Nanobody design against a Priestia HMA domain-containing protein

The starting design is a 121-residue nanobody (VHH), numbered sequentially along its chain, that sits across a helix and the neighbouring strands of an HMA domain-containing protein from Priestia. All structures and outcomes here come from computation, not from an assay.

Target: MLQVQLDILGMSKHYSVSFIREKMLTLKGVISSDIFLKHKKVKITYNPEVITLNKIINTIEEEGYAVIHVKR

Starting design: DVQLQESGGGSVQAGGSLTLSCTASGLDIRLFTMGWYRQAPGKERELIATIFSGGATLYKDSVQGRFIITRDNTGDNTKSTVTLQMNRLKPEDTAVYYCNTKDWDRSEETWGQGTRVTVSS

Computed backbone of the complex, before any changes:
């Protein structure tokens, strides 16, 4: 299992927390997601043998967000 | 393997325009963040424009309103192009311009070889 922190632009939209949480729960291999809207950060725990970080980030960005920084 | 190749550089008078292209092979750039950087002689390479996989863009303040990054979605996903339209060029824009992409799973960046832009007064 790997854990990452994503800095995300655009998370000031209403329902951002619910949308990101719901999307992450539909991805096989994502174990948990913790969303910190005030700091525009998302912490994700995932299984890299099941899903790639590139796919996780692409899924978030398809909703109109921009991942500007990744911290492991 | 992913390879990036920049093209479209050259010499232009101040106030002119150039269009740079970055062609990627071995990568579907629609799924990745792509960036344009520039490096003037003796200076650090600086990020000037970003296009995210969902289509959002960001620009450094010094190029905002003059440069436009776009992604061409008309090709097969075996060959993809990102462009940088540069308008109202200034001598300060003289640099080698590089495109890059990041692979977040490997914490790796792929860079092109660069294309030189010279803006004369």
């Amino acid at each position: 299992m790997l854990q990452v922190q994503l800095d995300i632009l655009g998370m000031s939209k209403h329902y951002s927390v619910s949308f990101i949480r719901e999307k992450m729960l539909t991805l096989k291999g994502v174990i948990s997601s913790d969303i910190f809207l005030k700091h525009k950060k998302v912490k994700i725990t995932y299984n890299p043998e099941v899903i790639t970080l590139n796919k996780i980030i692409n899924t978030i960005e398809e909703e109109g967000y921009a991942v500007i920084h990744v911290k492991r | 393997d992913v390879q990036l190749q920049e093209s479209g550089g050259g010499s232009v008078q101040a106030g002119g325009s150039l269009t740079l292209s970055c062609t990627a092979s071995g990568l579907d750039i629609r799924l990745f963040t792509m960036g344009w950087y520039r490096q003037a002689p003796g200076k650090e390479r600086e990020l000037i424009a970003t296009i995210f996989s969902g289509g959002a863009t960001l620009y450094k303040d010094s190029v905002q309103g003059r440069f436009i990054i776009t992604r061409d979605n008309t090709g097969d996903n075996t060959k993809s192009t990102v462009t940088l339209q540069m308008n109202r060029l200034k001598p300060e824009d003289t640099a080698v311009y590089y495109c890059n992409t990041k692979d977040w799973d490997r914490s790796e960046e792929t860079w092109g070889q660069g294309t030189r832009v010279t803006v004369s007064s």

In CDR1, L31 and F32 rest on the target helix at N58 and N54. In CDR2, F52 covers target E61, A66, V67 and I68, S53 hydrogen-bonds to target N58 and E61, and L58 meets target L9. In CDR3, W104 lies against target L53, I57 and V70, D103 and D105 hydrogen-bond to target N54, and S107 to target R72. Substitutions always refer to the binder.

Round 1. The F52M variant is predicted to engage the target far less strongly than the starting design. No reliable pose emerges, so new contacts cannot be read. The flat phenylalanine ring spans target E61 and strand residues A66 to I68, and flexible methionine probably covers that surface less well.

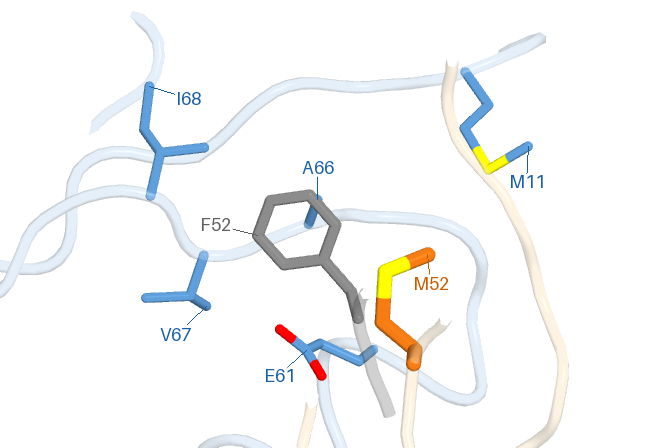
F52M beside target M11, E61, A66, V67 and I68, with the old side chain gray, the new one orange and target residues blue. Each close-up shows one of several predicted models, with close polar atoms joined by dashes; a bond that most other predictions lack is treated as absent in the text.

Round 2. When A56L, K102R and S107D go in together, predicted affinity rises, and this becomes the best design so far. L56 brushes target G64 as well as A66, R102 grazes target N54 as lysine did, and D107 loses serine's hydrogen bond to target R72. Binder T33 gains a hydrogen bond to target E61, while F52 leaves target V67. Extra nonpolar cover from leucine may help, but no substitution can be credited alone.

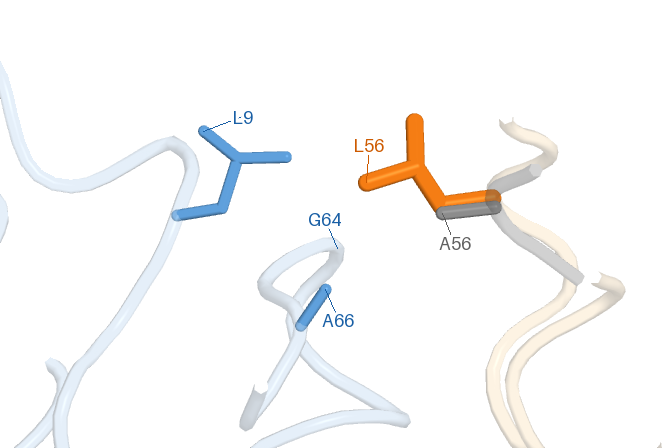
A56L beside target L9, G64 and A66.

Round 3. As a result of D105T, predicted affinity holds, and the substitution is not kept. Threonine loses side-on contact with target L53 but preserves the hydrogen bonds to N54 and to the L53 and N54 backbone. Elsewhere, binder D107 gains a salt bridge to target R72, while F32 and T33 lose contacts. A small hydrogen-bonding group seems sufficient at the start of this helix, even without a charge.

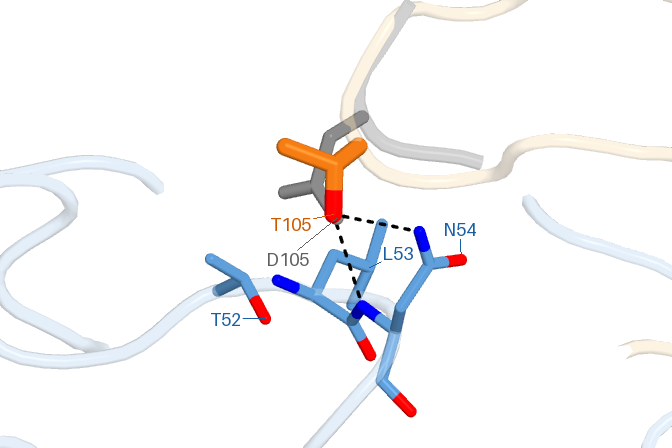
D105T beside target T52, L53 and N54.

Round 4. For I29V, the computed result is a gain over the best design so far, and it is carried forward. Neither side chain touches the target steadily, and binder T33 loses its hydrogen bond to target E61. The contacts do not explain the gain, though the smaller residue might alter how CDR1 settles.

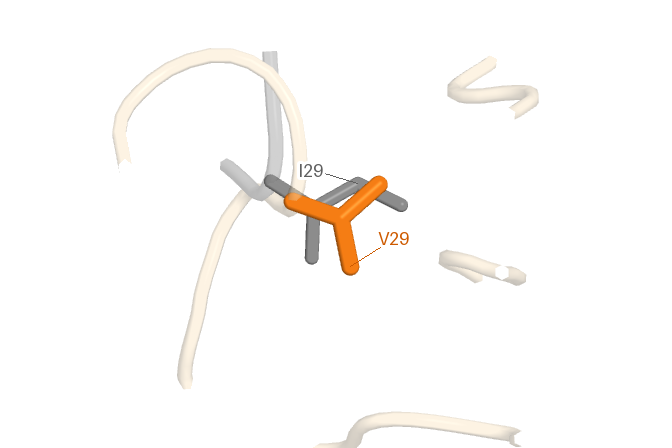
I29V, with no target residue close enough to draw.

Round 5. With L31S, F52M and D103N applied, binding is predicted to be reduced, and the set is dropped. The pose shifts: M52 lies on the target helix at N58, E61 and E62, away from the strand, and binder S53 loses its hydrogen bonds to target N58 and E61. S31 has no steady contact, while N103 still bonds to target N54. New contacts with target M11 and E62 apparently do not compensate.

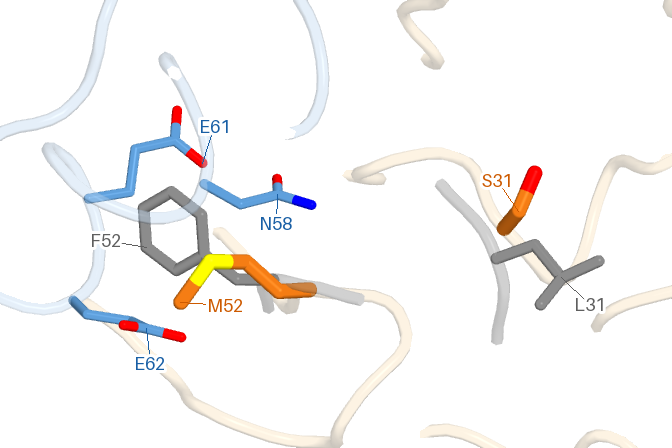
F52M and L31S near target N58, E61 and E62, with the old binder laid onto the new pose.

Round 6. The D107S variant is predicted to engage the target about as strongly as the best design so far, which stays unchanged. Both residues only skim target R72, suggesting that the negative charge adds little.

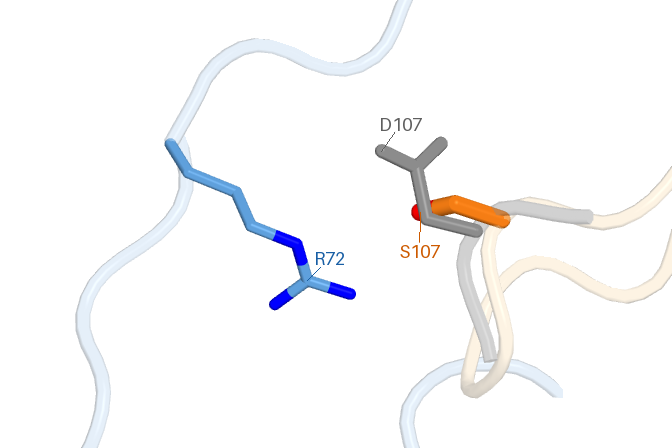
D107S beside target R72.

Round 7. When F32K goes in, predicted affinity holds, and it is not adopted. Lysine makes lighter contact with target N54 than the ring did, while binder L31 settles against target K55 and N58. An aromatic residue appears dispensable here.

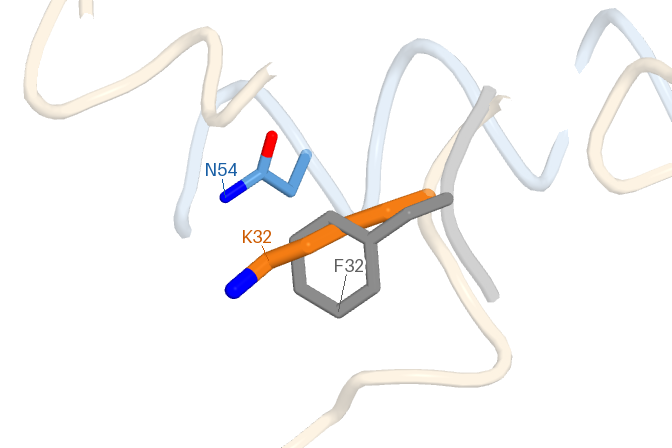
F32K beside target N54.

Round 8. As a result of F32M, predicted affinity increases, giving a new best design so far. Methionine only grazes target N54, but binder L31 now lies against target N54 and N58. Removing the ring may let L31 sit closer. Lysine had a similar effect without a gain, however, so the contacts do not fully explain methionine's advantage.

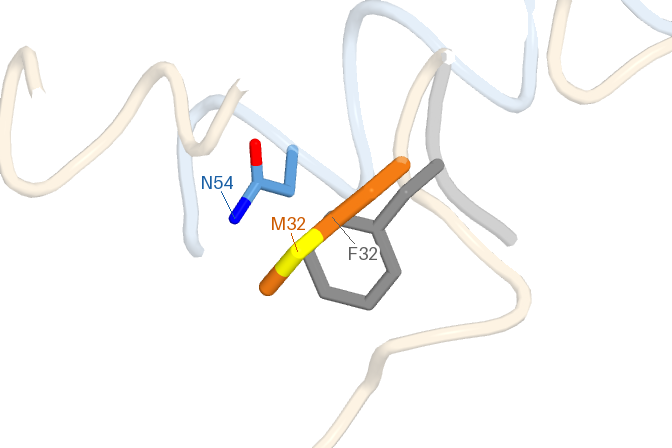
F32M beside target N54.

Round 9. For L31E, the computed result is a loss relative to the best design so far, and leucine stays. Glutamate retains contact with target K55 and N58, but leaves N54 and forms no salt bridge with K55. It probably pays to shed water without gaining a charged partner.

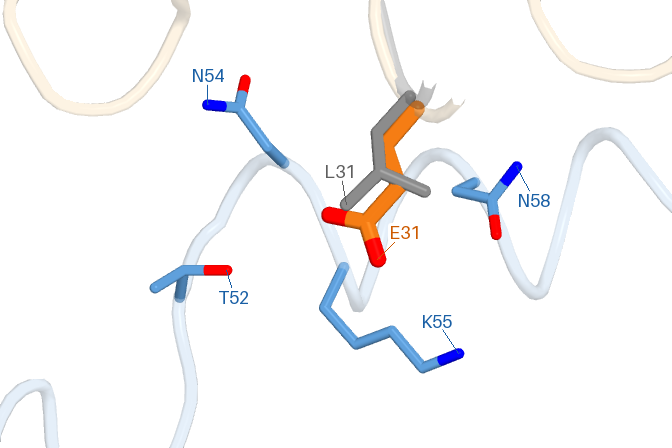
L31E beside target T52, N54, K55 and N58.

Round 10. With L31V, F52R and G54H applied, predicted binding is greatly reduced, and none is kept. V31 no longer reaches target K55. R52 forms a salt bridge with target E61 and a hydrogen bond to the Y65 backbone, but abandons A66 and I68. H54 meets target E61 and E62, bonding to the E61 backbone, while binder S53 loses its bonds to E61. The new polar contacts seem a poor exchange for those lost, though the blame cannot be divided.

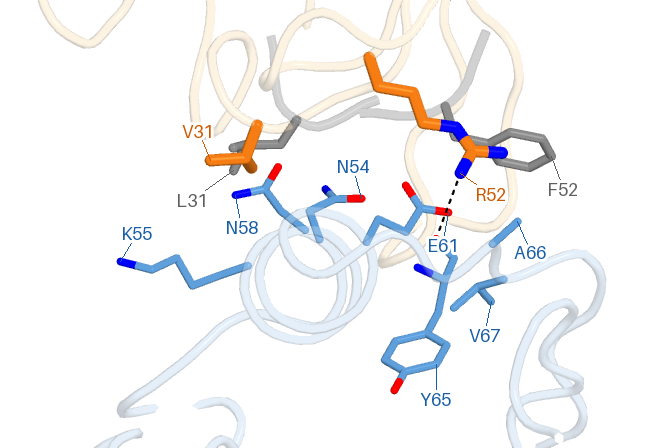
F52R and L31V beside target N54, K55, N58, E61, Y65, A66 and V67.

Round 11. The variant with M32L, L58T and D103Y is predicted to engage the target far less strongly than the best design so far, and is discarded. The model finds no dependable pose. Threonine may be too short to cover target L9, and tyrosine too bulky to replace aspartate's hydrogen bond to target N54, but neither idea is tested alone.

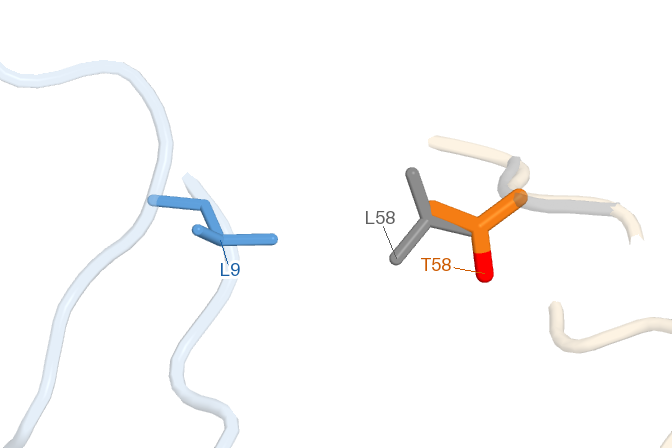
L58T beside target L9, with the variant laid onto the earlier design's pose.

Round 12. When D28F, L56A and R102K go in, predicted affinity falls, and the set is dropped. Position 28 has no steady target contact before or after. A56 only brushes target G64, Y65 and A66, where leucine had come to rest firmly on A66. K102 grazes target N54, and binder D107 gains a salt bridge to target R72. The loss fits a useful role for L56, although either other substitution could be responsible.

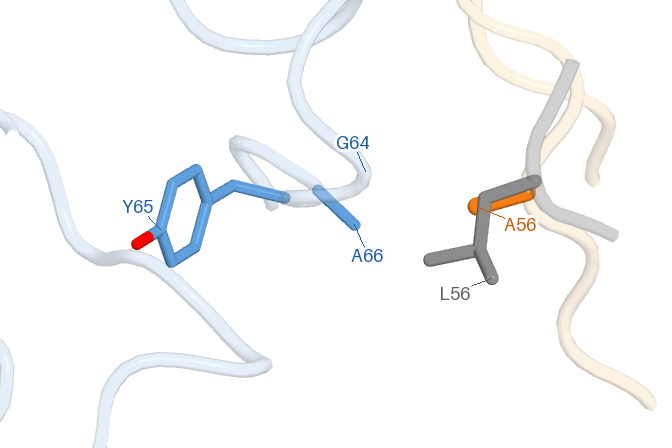
L56A beside target G64, Y65 and A66.

Round 13. As a result of D107S, now in the design carrying M32, predicted affinity holds, and aspartate stays. Serine restores the hydrogen bond to target R72 with no evident benefit, perhaps because water competes well at this loop residue.

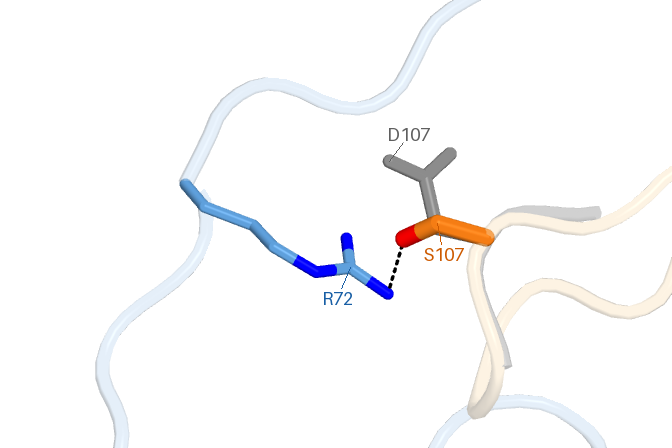
D107S beside target R72.

Round 14. For G54Q, L56F and D103N, the computed result is a large loss relative to the best design so far, and none is retained. Q54 adds a hydrogen bond to target N58 and contact with E61 and E62. F56 still meets target A66, and N103 still bonds to target N54. These contacts do not account for the loss; strain from replacing a loop glycine is one possibility.

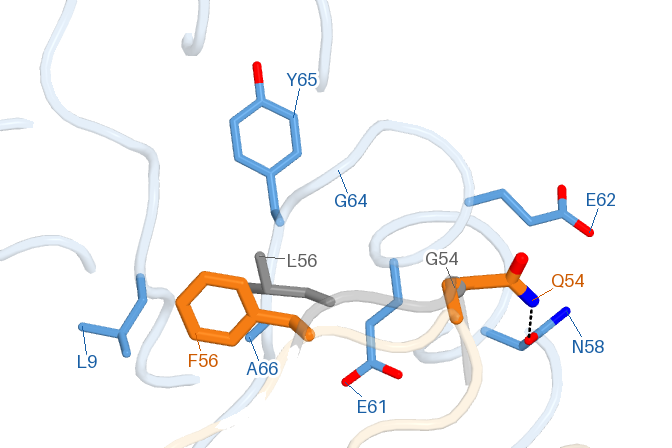
L56F and G54Q beside target L9, N58, E61, E62, G64, Y65 and A66.

Round 15. With L58Q, D103N and D105Y applied, predicted binding is greatly reduced, and the set is rejected. Y105 lies against target T52 and L53 but loses aspartate's side-chain hydrogen bonds, leaving a bond from its own backbone to target N54. Q58 puts a polar group against nonpolar target L9, and N103 keeps its bond to target N54. Since threonine preserved the bonds at 105 and was tolerated, their loss is a plausible contributor.

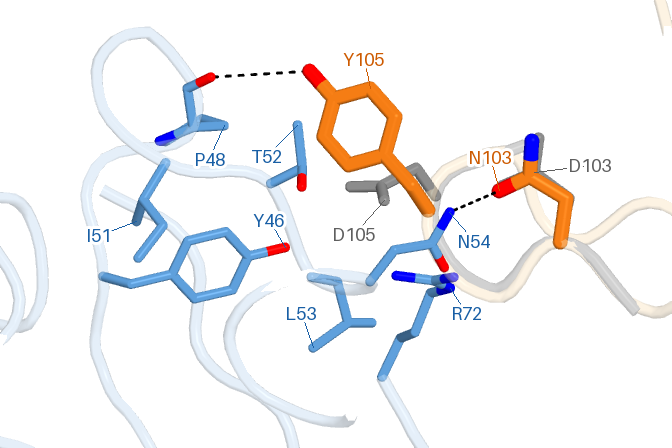
D105Y and D103N beside target Y46, P48, I51, T52, L53, N54 and R72.

Round 16. The variant with M32F, T33A and S53T is predicted to engage the target less strongly than the best design so far, and is not kept. T53 still bonds to target E61 but no longer to N58, and A33 loses a light touch on target E61. With the ring back at 32, binder L31 loses its close fit against target N54 and N58, though its backbone bonds to N58. Undoing round 8 probably explains some of the loss.

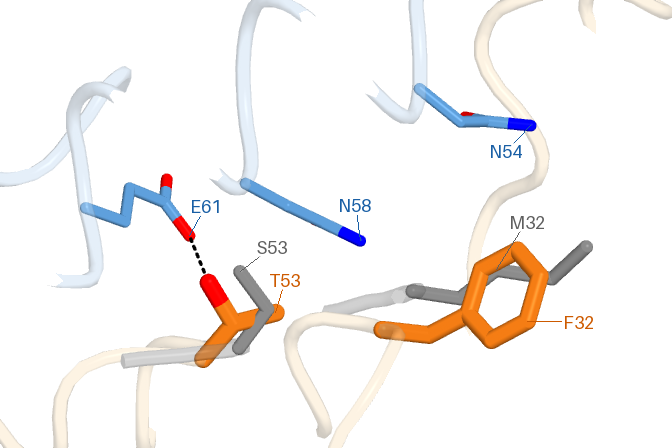
S53T and M32F beside target N54, N58 and E61.

The best design overall comes from round 8 and carries I29V, F32M, A56L, K102R and S107D. It has a confidently modelled interface and is predicted to bind far better than the starting design.

Final design: DVQLQESGGGSVQAGGSLTLSCTASGLDVRLMTMGWYRQAPGKERELIATIFSGGLTLYKDSVQGRFIITRDNTGDNTKSTVTLQMNRLKPEDTAVYYCNTRDWDRDEETWGQGTRVTVSS

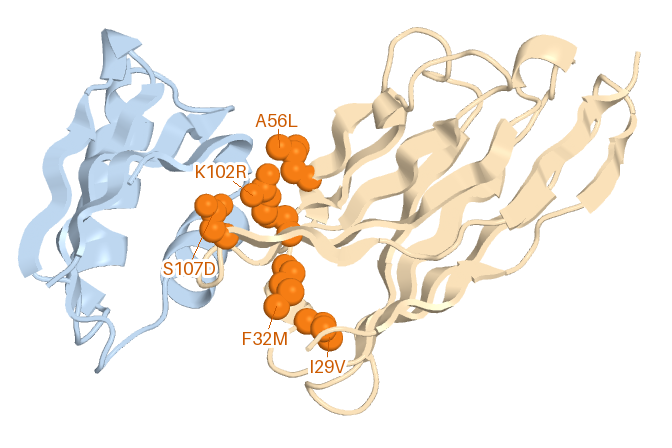
The final complex, with the target pale blue, the binder pale orange and side chains that differ from the start as orange spheres.

The predictions favor a binder that combines nonpolar cover with small hydrogen-bonding groups along the target helix. The cover comes from an aromatic ring at 52 over target E61, A66 and I68, leucine at 31 along target N54, K55 and N58, and leucines at 56 and 58 against target A66 and L9. W104, never varied, fills the space by target L53, I57 and V70. The hydrogen bonds come from S53 to target N58 and E61, D103 to target N54, and aspartate or threonine at 105 to the start of the helix. Valine at 29 and methionine at 32 are favored despite little or no direct contact, while 107 accepts serine or aspartate.

On their own, methionine at 52 and glutamate at 31 lower predicted affinity and are best avoided. Larger residues at 54, polar residues at 58, tyrosine at 105 and replacements for D103 also warrant caution, although each appears only in combinations that score lower.